# Recognition of RNA polymerase subunit sigma-24 by a helical minibinder

Target, RNA polymerase subunit sigma-24 from Rhodospirillales: MISRRLICGKHVMIPAMTERRIMQAIEDQIPHLYRYARFLEATPDRADDLLQDCLERGVSRLDRFQAGTDMRAWLFAIMHNLFIDHARRRQRRGPHVPVEDWLAEIHQPPDQIDRLRLKDLDRALAALKPRDRWILHLVVIEGKRYRDVARELNIAIGTVKSGLSRARRVLAHAA

Starting minibinder, 75 residues: DEEDRRARRALRRIIQRLLAVLARAEDHGDPDIRRAVRRIAERVRSNELSIRELIRIVLELFQLGIEVADKRESQ

Co-folded model of the target and the binder:
């Protein structure tokens, strides 16, 4: 069965098998996207909403996805931009992710410990922009090489290095 | 104070997770960093650390993590 996603006057027909392969590739990314959404959002409900928005945006923009590139990195960029837009509308300065939750991904599911008592630590780390916090997590907690982080986030390796430099300055300034 | 005890337990748990991550990363790493990690681990076993001191330790452990990562990239 051939999809009728016609682009005005062009002989661009997407076979149903090719479309199904693309949809499966997106679905394969859901666990990774969910981890990132949970890292960005304070509650499971908000993370679910962000994930759903990301998947809807990704499907609607499939014509912009370049074959041969990393699907995960492309979807991460979409999610990052959506979170930035959501955070701006809520007038937040950055991700509100309790440090306990994102550290828990190394070993076990999050423990719902008293988050109000950790707000000084959360405030110090919230000075990091969302991408810089995620870079810090991937490098320090997950131990990923800078090249792998750059590929996962679809950014230049120099951007990874500058993000870590900003993180270092924030960490040193936080008392 | 019950709230303070909860905060200290949470911070100690975070610190232990960071120490475990750093210990795996430092299997063959810089002796100075390895010594700093061990000193922090021993200090955390003390029951006299304030919440502010525990927060400083978390921030220091993140900074050590960046330093470890930088050295790995330069090798």
């Amino acid at each position: 069965m051939i999809s009728r996603r016609l682009i005005c006057g062009k002989h661009v027909m997407i076979p149903a098998m090719t479309e199904r392969r693309i949809m499966q590739a997106i679905e394969d990314q859901i666990p990774h996207l969910y981890r990132y959404a949970r890292f960005l959002e304070a509650t499971p409900d908000r993370a679910d909403d962000l994930l759903q928005d990301c998947l809807e945006r990704g499907v609607s923009r499939l014509d912009r996805f370049q074959a041969g590139t990393d699907m995960r990195a492309w979807l991460f960029a979409i999610m990052h931009n959506l979170f930035i837009d959501h955070a701006r509308r809520r007038q937040r300065r950055g991700p509100h992710v309790p440090v306990e939750d994102w550290l828990a991904e190394i070993h076990q599911p999050p423990d719902q410990i008293d988050r109000l008592r950790l707000k000084d630590l959360d405030r110090a780390l919230a000075a990091l922009k969302p991408r810089d916090r995620w870079i810090l997590h991937l490098v320090v907690i997950e131990g990923k090489r800078y090249r792998d982080v750059a590929r996962e986030l679809n950014i230049a390796i120099g951007t990874v290095k500058s993000g870590l430099s900003r993180a270092r300055r924030v960490l040193a300034h936080a008392a | 104070d019950e709230e303070d005890r909860r905060a200290r337990r949470a911070l100690r748990r975070i610190i232990q997770r960071l120490l475990a991550v750093l210990a795996r990363a430092e299997d063959h790493g810089d002796p100075d960093i390895r010594r700093a990690v061990r000193r922090i681990a021993e200090r955390v076993r003390s029951n006299e650390l304030s919440i502010r001191e525990l927060i400083r330790i978390v921030l220091e452990l993140f900074q050590l993590g960046i330093e470890v990562a930088d050295k790995r990239e330069s090798q």

The site is a largely helical, hydrophobic surface with charged borders. The binder's third helix lays Ile55, Val58 and Leu59 against target Leu121, sets Phe62 and Ile66 beside target Leu136, and reaches target Tyr146 with Ala69, Asp70 and Glu73. Its first helix meets target Leu103, Leu118 and Ile141.

All structures and effects on binding described here are computed predictions, not laboratory measurements. Each candidate is compared with the parent sequence, the best design so far. Mutations always concern the binder, and residues numbered above 75 belong to the target.

## 1. R13H + R17E + I55L

The modelled interaction gets much weaker, and the parent sequence stands. In helix 1, Arg13 forms a salt bridge with Asp111 and rests on Ile113; the shorter His13 only grazes His107. Glu17 settles against His107, while Leu55 keeps Leu121 and adds Asp120. Losing the ion pair is a plausible cost, though no mutation is tested alone.

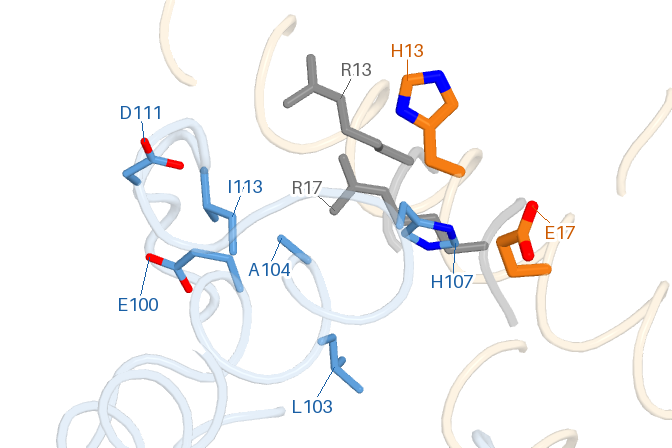
R17E and R13H near target His107, Asp111 and Ile113, with old side chains gray, new ones orange and target residues blue. Each close-up shows one of several predicted models, with close polar atoms joined by dashes; the discussion ignores those that don't recur across predictions.

## 2. R6K + L11I + E73I

The modelled interface deteriorates sharply, leaving no reliable placement for the binder. In the parent sequence, Arg6 meets Asp114, Leu11 meets Leu118, and Glu73 hydrogen-bonds to the backbone of Tyr146. An isoleucine side chain cannot make that bond, which may contribute.

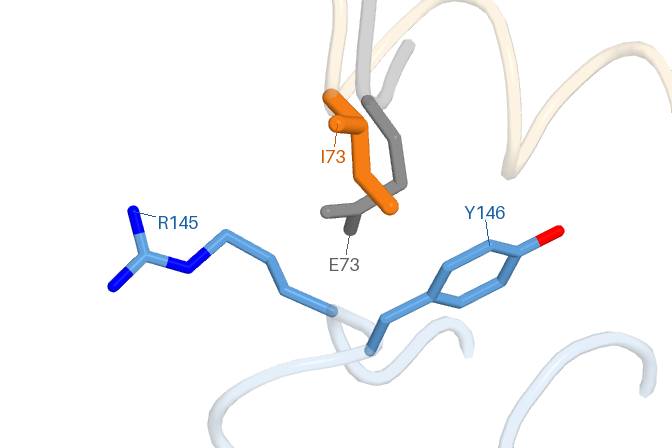
E73I beside target Arg145 and Tyr146.

## 3. I14H + I66Y + E73D

This candidate has a far weaker modelled interaction and an uncertain pose. Ile14 originally lies on Leu103, and Ile66 among Leu136, Ala167 and Arg168. Histidine adds polarity, tyrosine may overfill its space, and aspartate may be too short to reach the Tyr146 backbone.

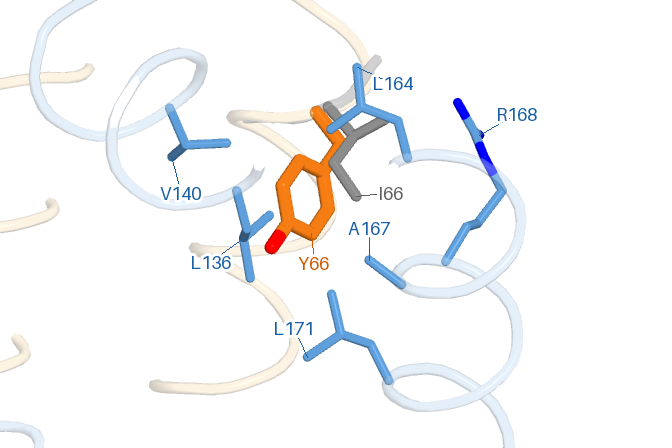
I66Y laid onto the parent pose, among target Leu136, Ala167 and Arg168.

## 4. R52K + I55T + F62M

The modelled interface improves, and this candidate becomes the parent sequence. In helix 3, Met62 retains the phenylalanine's contacts with Trp102 and Leu171 but gives up Leu136, Val140 and Ile141. Thr55 stays on Leu121, and position 52 has no steady partner before or after.

Elsewhere, binder Asp4 gains a salt bridge to Arg117 and Arg17 reaches Ile141, although Glu3 nears the like-charged Asp114. Flexible methionine may let the helices settle better, but its share cannot be separated.

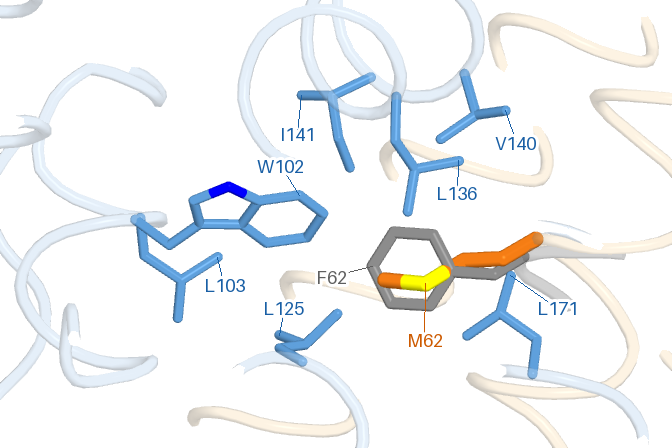
F62M among target Trp102, Leu136, Val140, Ile141 and Leu171.

## 5. L18V + V21F + E73L

Here the modelled interaction weakens greatly. The smaller Val18 and larger Phe21 both touch Val140, but neither retains Ile141. Leu73 lies against Tyr146 and Ile157 without the backbone hydrogen bond, and binder Asp70 loses its salt bridge to Arg168. The new nonpolar contact seems a poor substitute for those polar links.

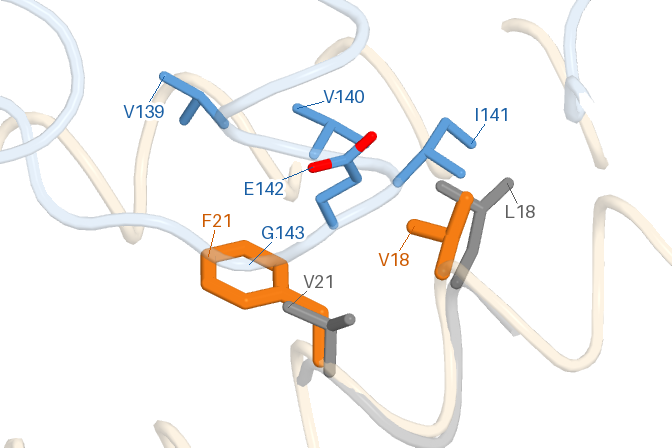
V21F and L18V near target Val140, Ile141 and Gly143.

## 6. R13N + Q63K + A69T

The result is a much poorer modelled interface, with no dependable pose. Arg13 only brushes Pro110 in the parent sequence, whereas Gln63 rests on Leu171 and Ala172, and Ala69 on Tyr146. A charge beside nonpolar residues, or a branched side chain against the ring, could upset the seating of helix 3.

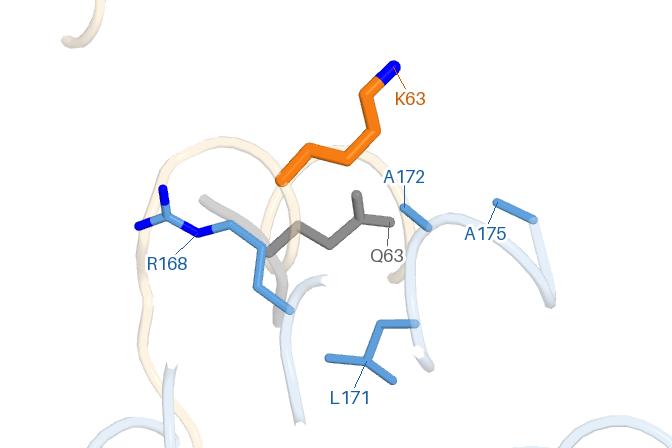
Q63K laid onto the parent pose, near target Arg168, Leu171 and Ala172.

## 7. D4Q + I14W + R56W

The modelled interaction becomes far weaker. Neutral Gln4 loses the salt bridge to Arg117, and Trp14 leaves Leu103 without finding another steady partner. Trp56, at a previously unengaged position, merely skims Ala175. The large rings apparently offer little to replace the lost contacts.

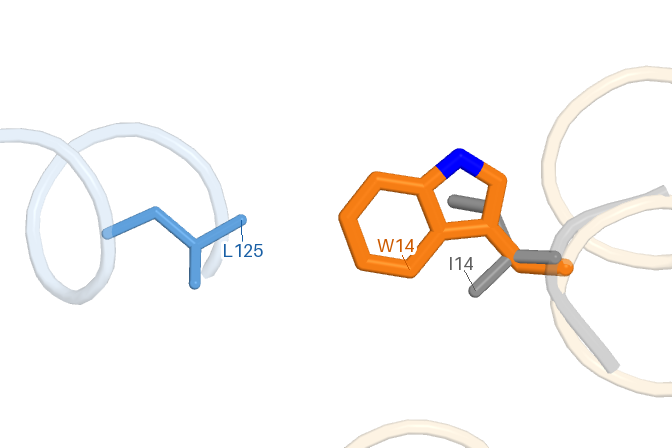
I14W with target Leu125, the old binder laid onto the new pose.

## 8. A7G + R17D + A69K

A large deterioration of the modelled interface follows, and the binder's position is unresolved. Glycine may loosen helix 1 where Ala7 lightly meets Leu118. Aspartate lacks the long chain that Arg17 lays on Ile106 and Ile141, and Lys69 may crowd Tyr146.

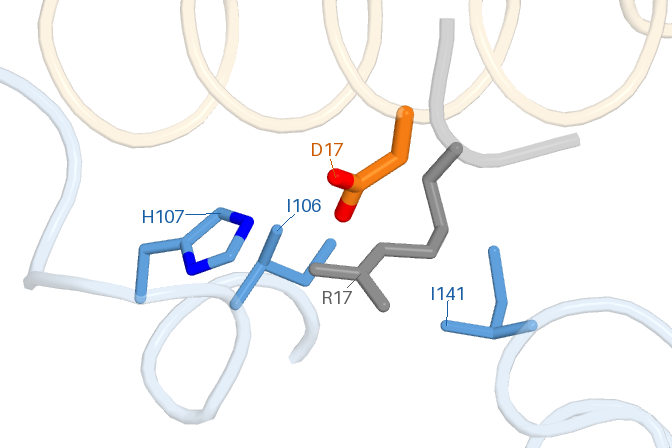
R17D laid onto the parent pose, near target Ile106, His107 and Ile141.

## 9. E3I + M62A + E73K

The modelled interaction is much weaker, and no trustworthy pose emerges. The mutations remove the acid pairing with Arg117, the methionine reaching Trp102 and Leu171, and the acceptor for the Tyr146 backbone. Alanine probably leaves a gap in the hydrophobic centre, though any of these losses could matter.

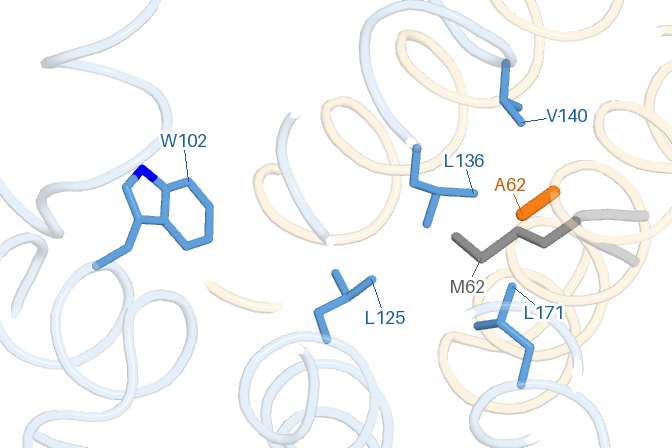
M62A among target Trp102, Leu136 and Leu171.

## 10. A7Q + L11K + Q63G

With these mutations the modelled interface deteriorates severely, and the pose is in doubt. Lysine introduces charge where Leu11 covers Leu118, and Gln7 adds bulk nearby. Glycine removes the side chain resting on Leu171 and Ala172 and may also destabilize helix 3.

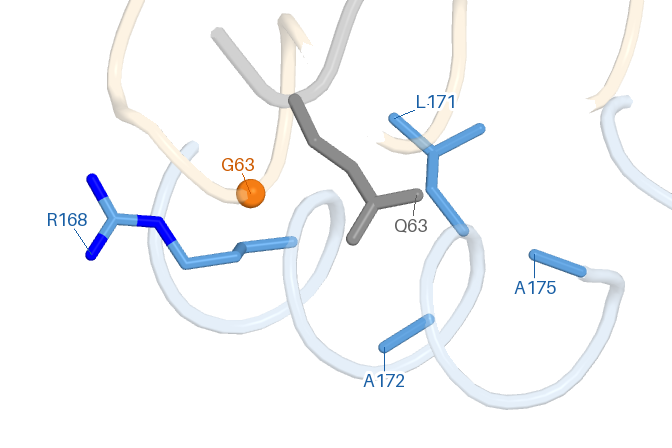
Q63G laid onto the parent pose, beside target Leu171 and Ala172.

## 11. R9Y + L11F + A69L

The modelled interaction weakens sharply, without a well-defined pose. Arg9 has only a glancing contact with Asp111, so suspicion falls more on the other positions. Phe11 and Leu69 remain hydrophobic but may be too large for the spaces beside Leu118 and Tyr146.

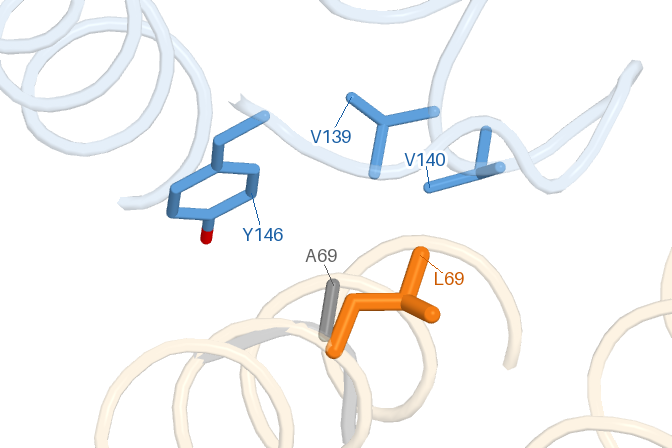
A69L laid onto the parent pose, near target Val139, Val140 and Tyr146.

## 12. E3R + I14A + R17F

This combination makes the modelled interface far worse and shifts the binder. Charge reversal at position 3 removes a salt bridge to Arg117, Ala14 no longer reaches Leu103, and Phe17 keeps Ile141 but loses Ile106. Binder Asp4 and Leu18 also lose their partners, suggesting broad disengagement of helix 1.

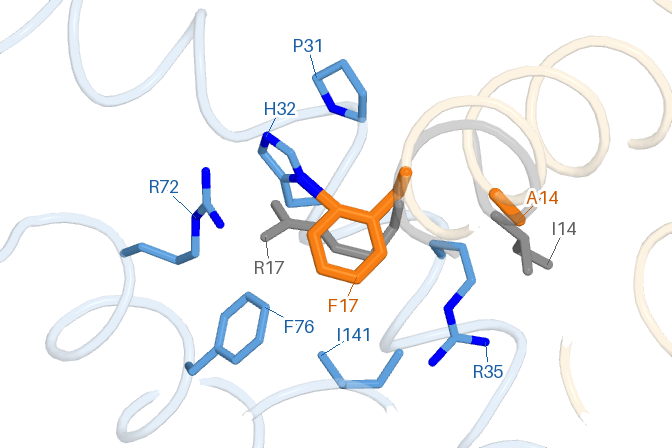
R17F and I14A, the old binder laid onto the new pose, with target His32, Arg35, Phe76 and Ile141.

## 13. A7K + L59Y + E67M

The modelled interaction gets weaker. Tyr59 leaves Leu121, hydrogen-bonds to Asp122 and spreads onto Leu125, Leu171 and Ala175, while Met67 leans on Arg168. However, the pose shifts, Lys7 has no steady partner, and binder Asp4 and Ile51 lose Arg117. The local gains may come at the expense of the overall fit.

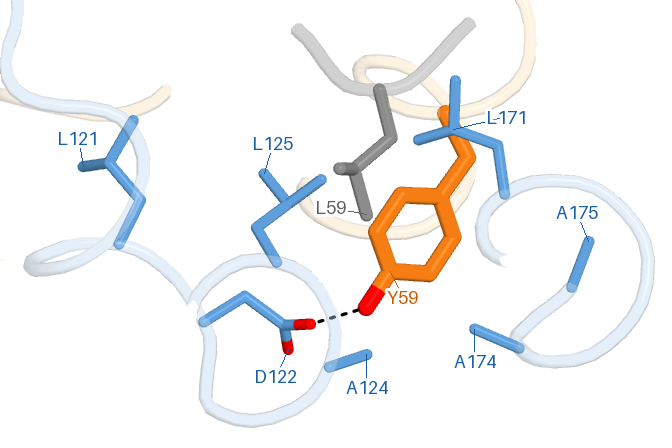
L59Y among target Leu121, Asp122, Leu125 and Ala174.

## 14. R17K + I33T + I51P

The modelled interaction gets stronger, and all three mutations pass into the parent sequence. Lys17 keeps Ile141 and exchanges Ile106 for Leu103, plausibly using its hydrocarbon stem. Position 33, in helix 2, remains out of contact, and Pro51 gives up Arg117.

Binder Leu59 gains Ala124, Gln63 loses Ala172, and Glu3 no longer sits close to Asp114. Better packing and less repulsion could explain the gain, but no single mutation can be credited.

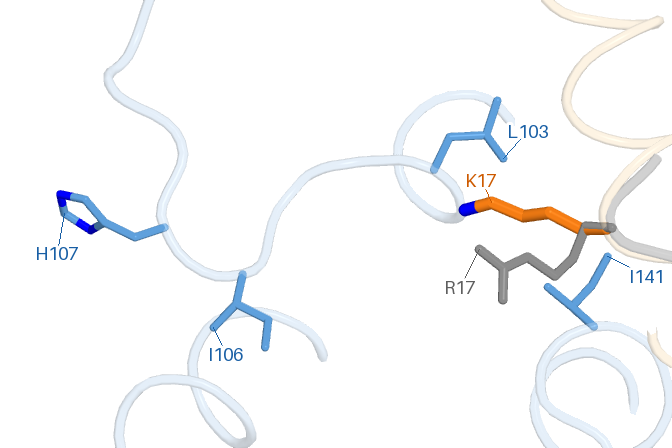
R17K near target Leu103, Ile106 and Ile141.

## 15. I14K + L59F + E73Q

The modelled interface deteriorates greatly. Lys14 trades Leu103 for Leu121, and Gln73 touches Tyr146 without bonding to its backbone. Phe59 adds Leu171 and Ala175, while binder Val21 loses Val140 and Gly143. As with tyrosine at position 59, wider contact does not appear to offset the accompanying losses.

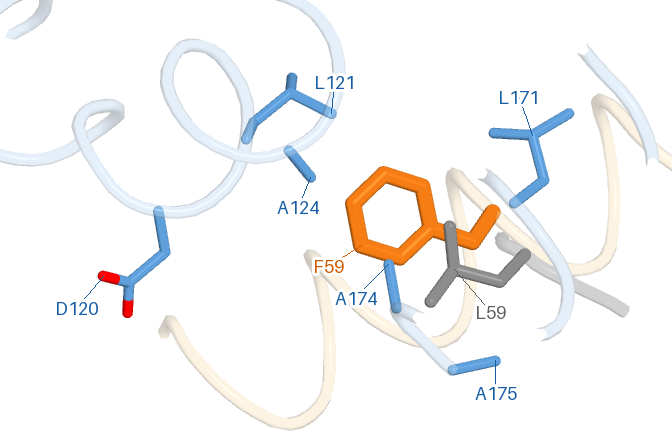
L59F among target Leu121, Ala124, Leu171 and Ala174.

## 16. K52N + G65V + R72L

A weaker modelled interaction leaves the parent sequence in place. Position 52 still just grazes Asp120. Leu72 relieves the like-charge approach to Arg145 but forfeits a hydrogen bond to the Lys144 backbone. Val65 presses on Val139 and Val140 while binder Val21 loses Val140 and Ile141, so the added bulk may displace helix 1.

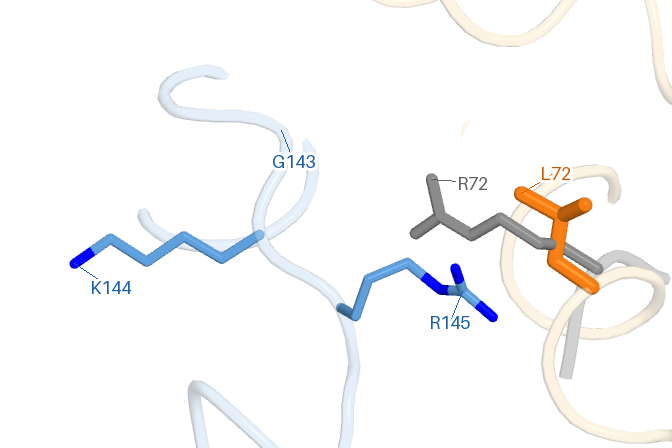
R72L beside target Gly143, Lys144 and Arg145.

## The resulting design

The best design is candidate 14, carrying R17K + I33T + I51P + R52K + I55T + F62M. Its interface is confidently predicted, and its modelled interaction is far stronger than that of the starting design.

Final sequence: DEEDRRARRALRRIIQKLLAVLARAEDHGDPDTRRAVRRIAERVRSNELSPKELTRIVLELMQLGIEVADKRESQ

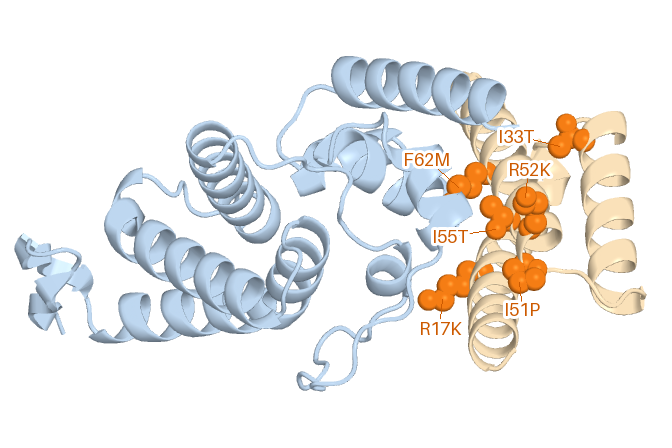
The whole final complex, with the target pale blue, the binder pale orange and side chains that differ from the start as orange spheres.

## What this target wants from a binder

Because mutations come in groups, preferences at single positions are inferences. On binder helix 1, the predictions favor medium-sized aliphatic side chains: Leu11 on Leu118, Ile14 on Leu103, and Leu18 and Val21 on Val140 and Ile141. A long, basic residue suits position 17.

On helix 3, they favor compact Thr55 and aliphatic Val58 and Leu59 around Leu121, flexible Met62 against Trp102 and Leu171, neutral Gln63 on Leu171, and Ile66 beside Leu136. Small Ala69 accommodates Tyr146, while Asp70 and Glu73 hydrogen-bond to that residue. Asp70, never varied, also pairs with Arg168, and binder Arg72 bonds to the Lys144 backbone.

The predictions argue against aromatic or charged residues at positions 11 and 14, acids at 17, anything larger than alanine at 69, and shortening Met62 to alanine. Every candidate replacing Glu73 fares much worse. Extra bulk at 59 or 65 adds local contacts, but in these candidates it comes with losses elsewhere and a weaker modelled interaction.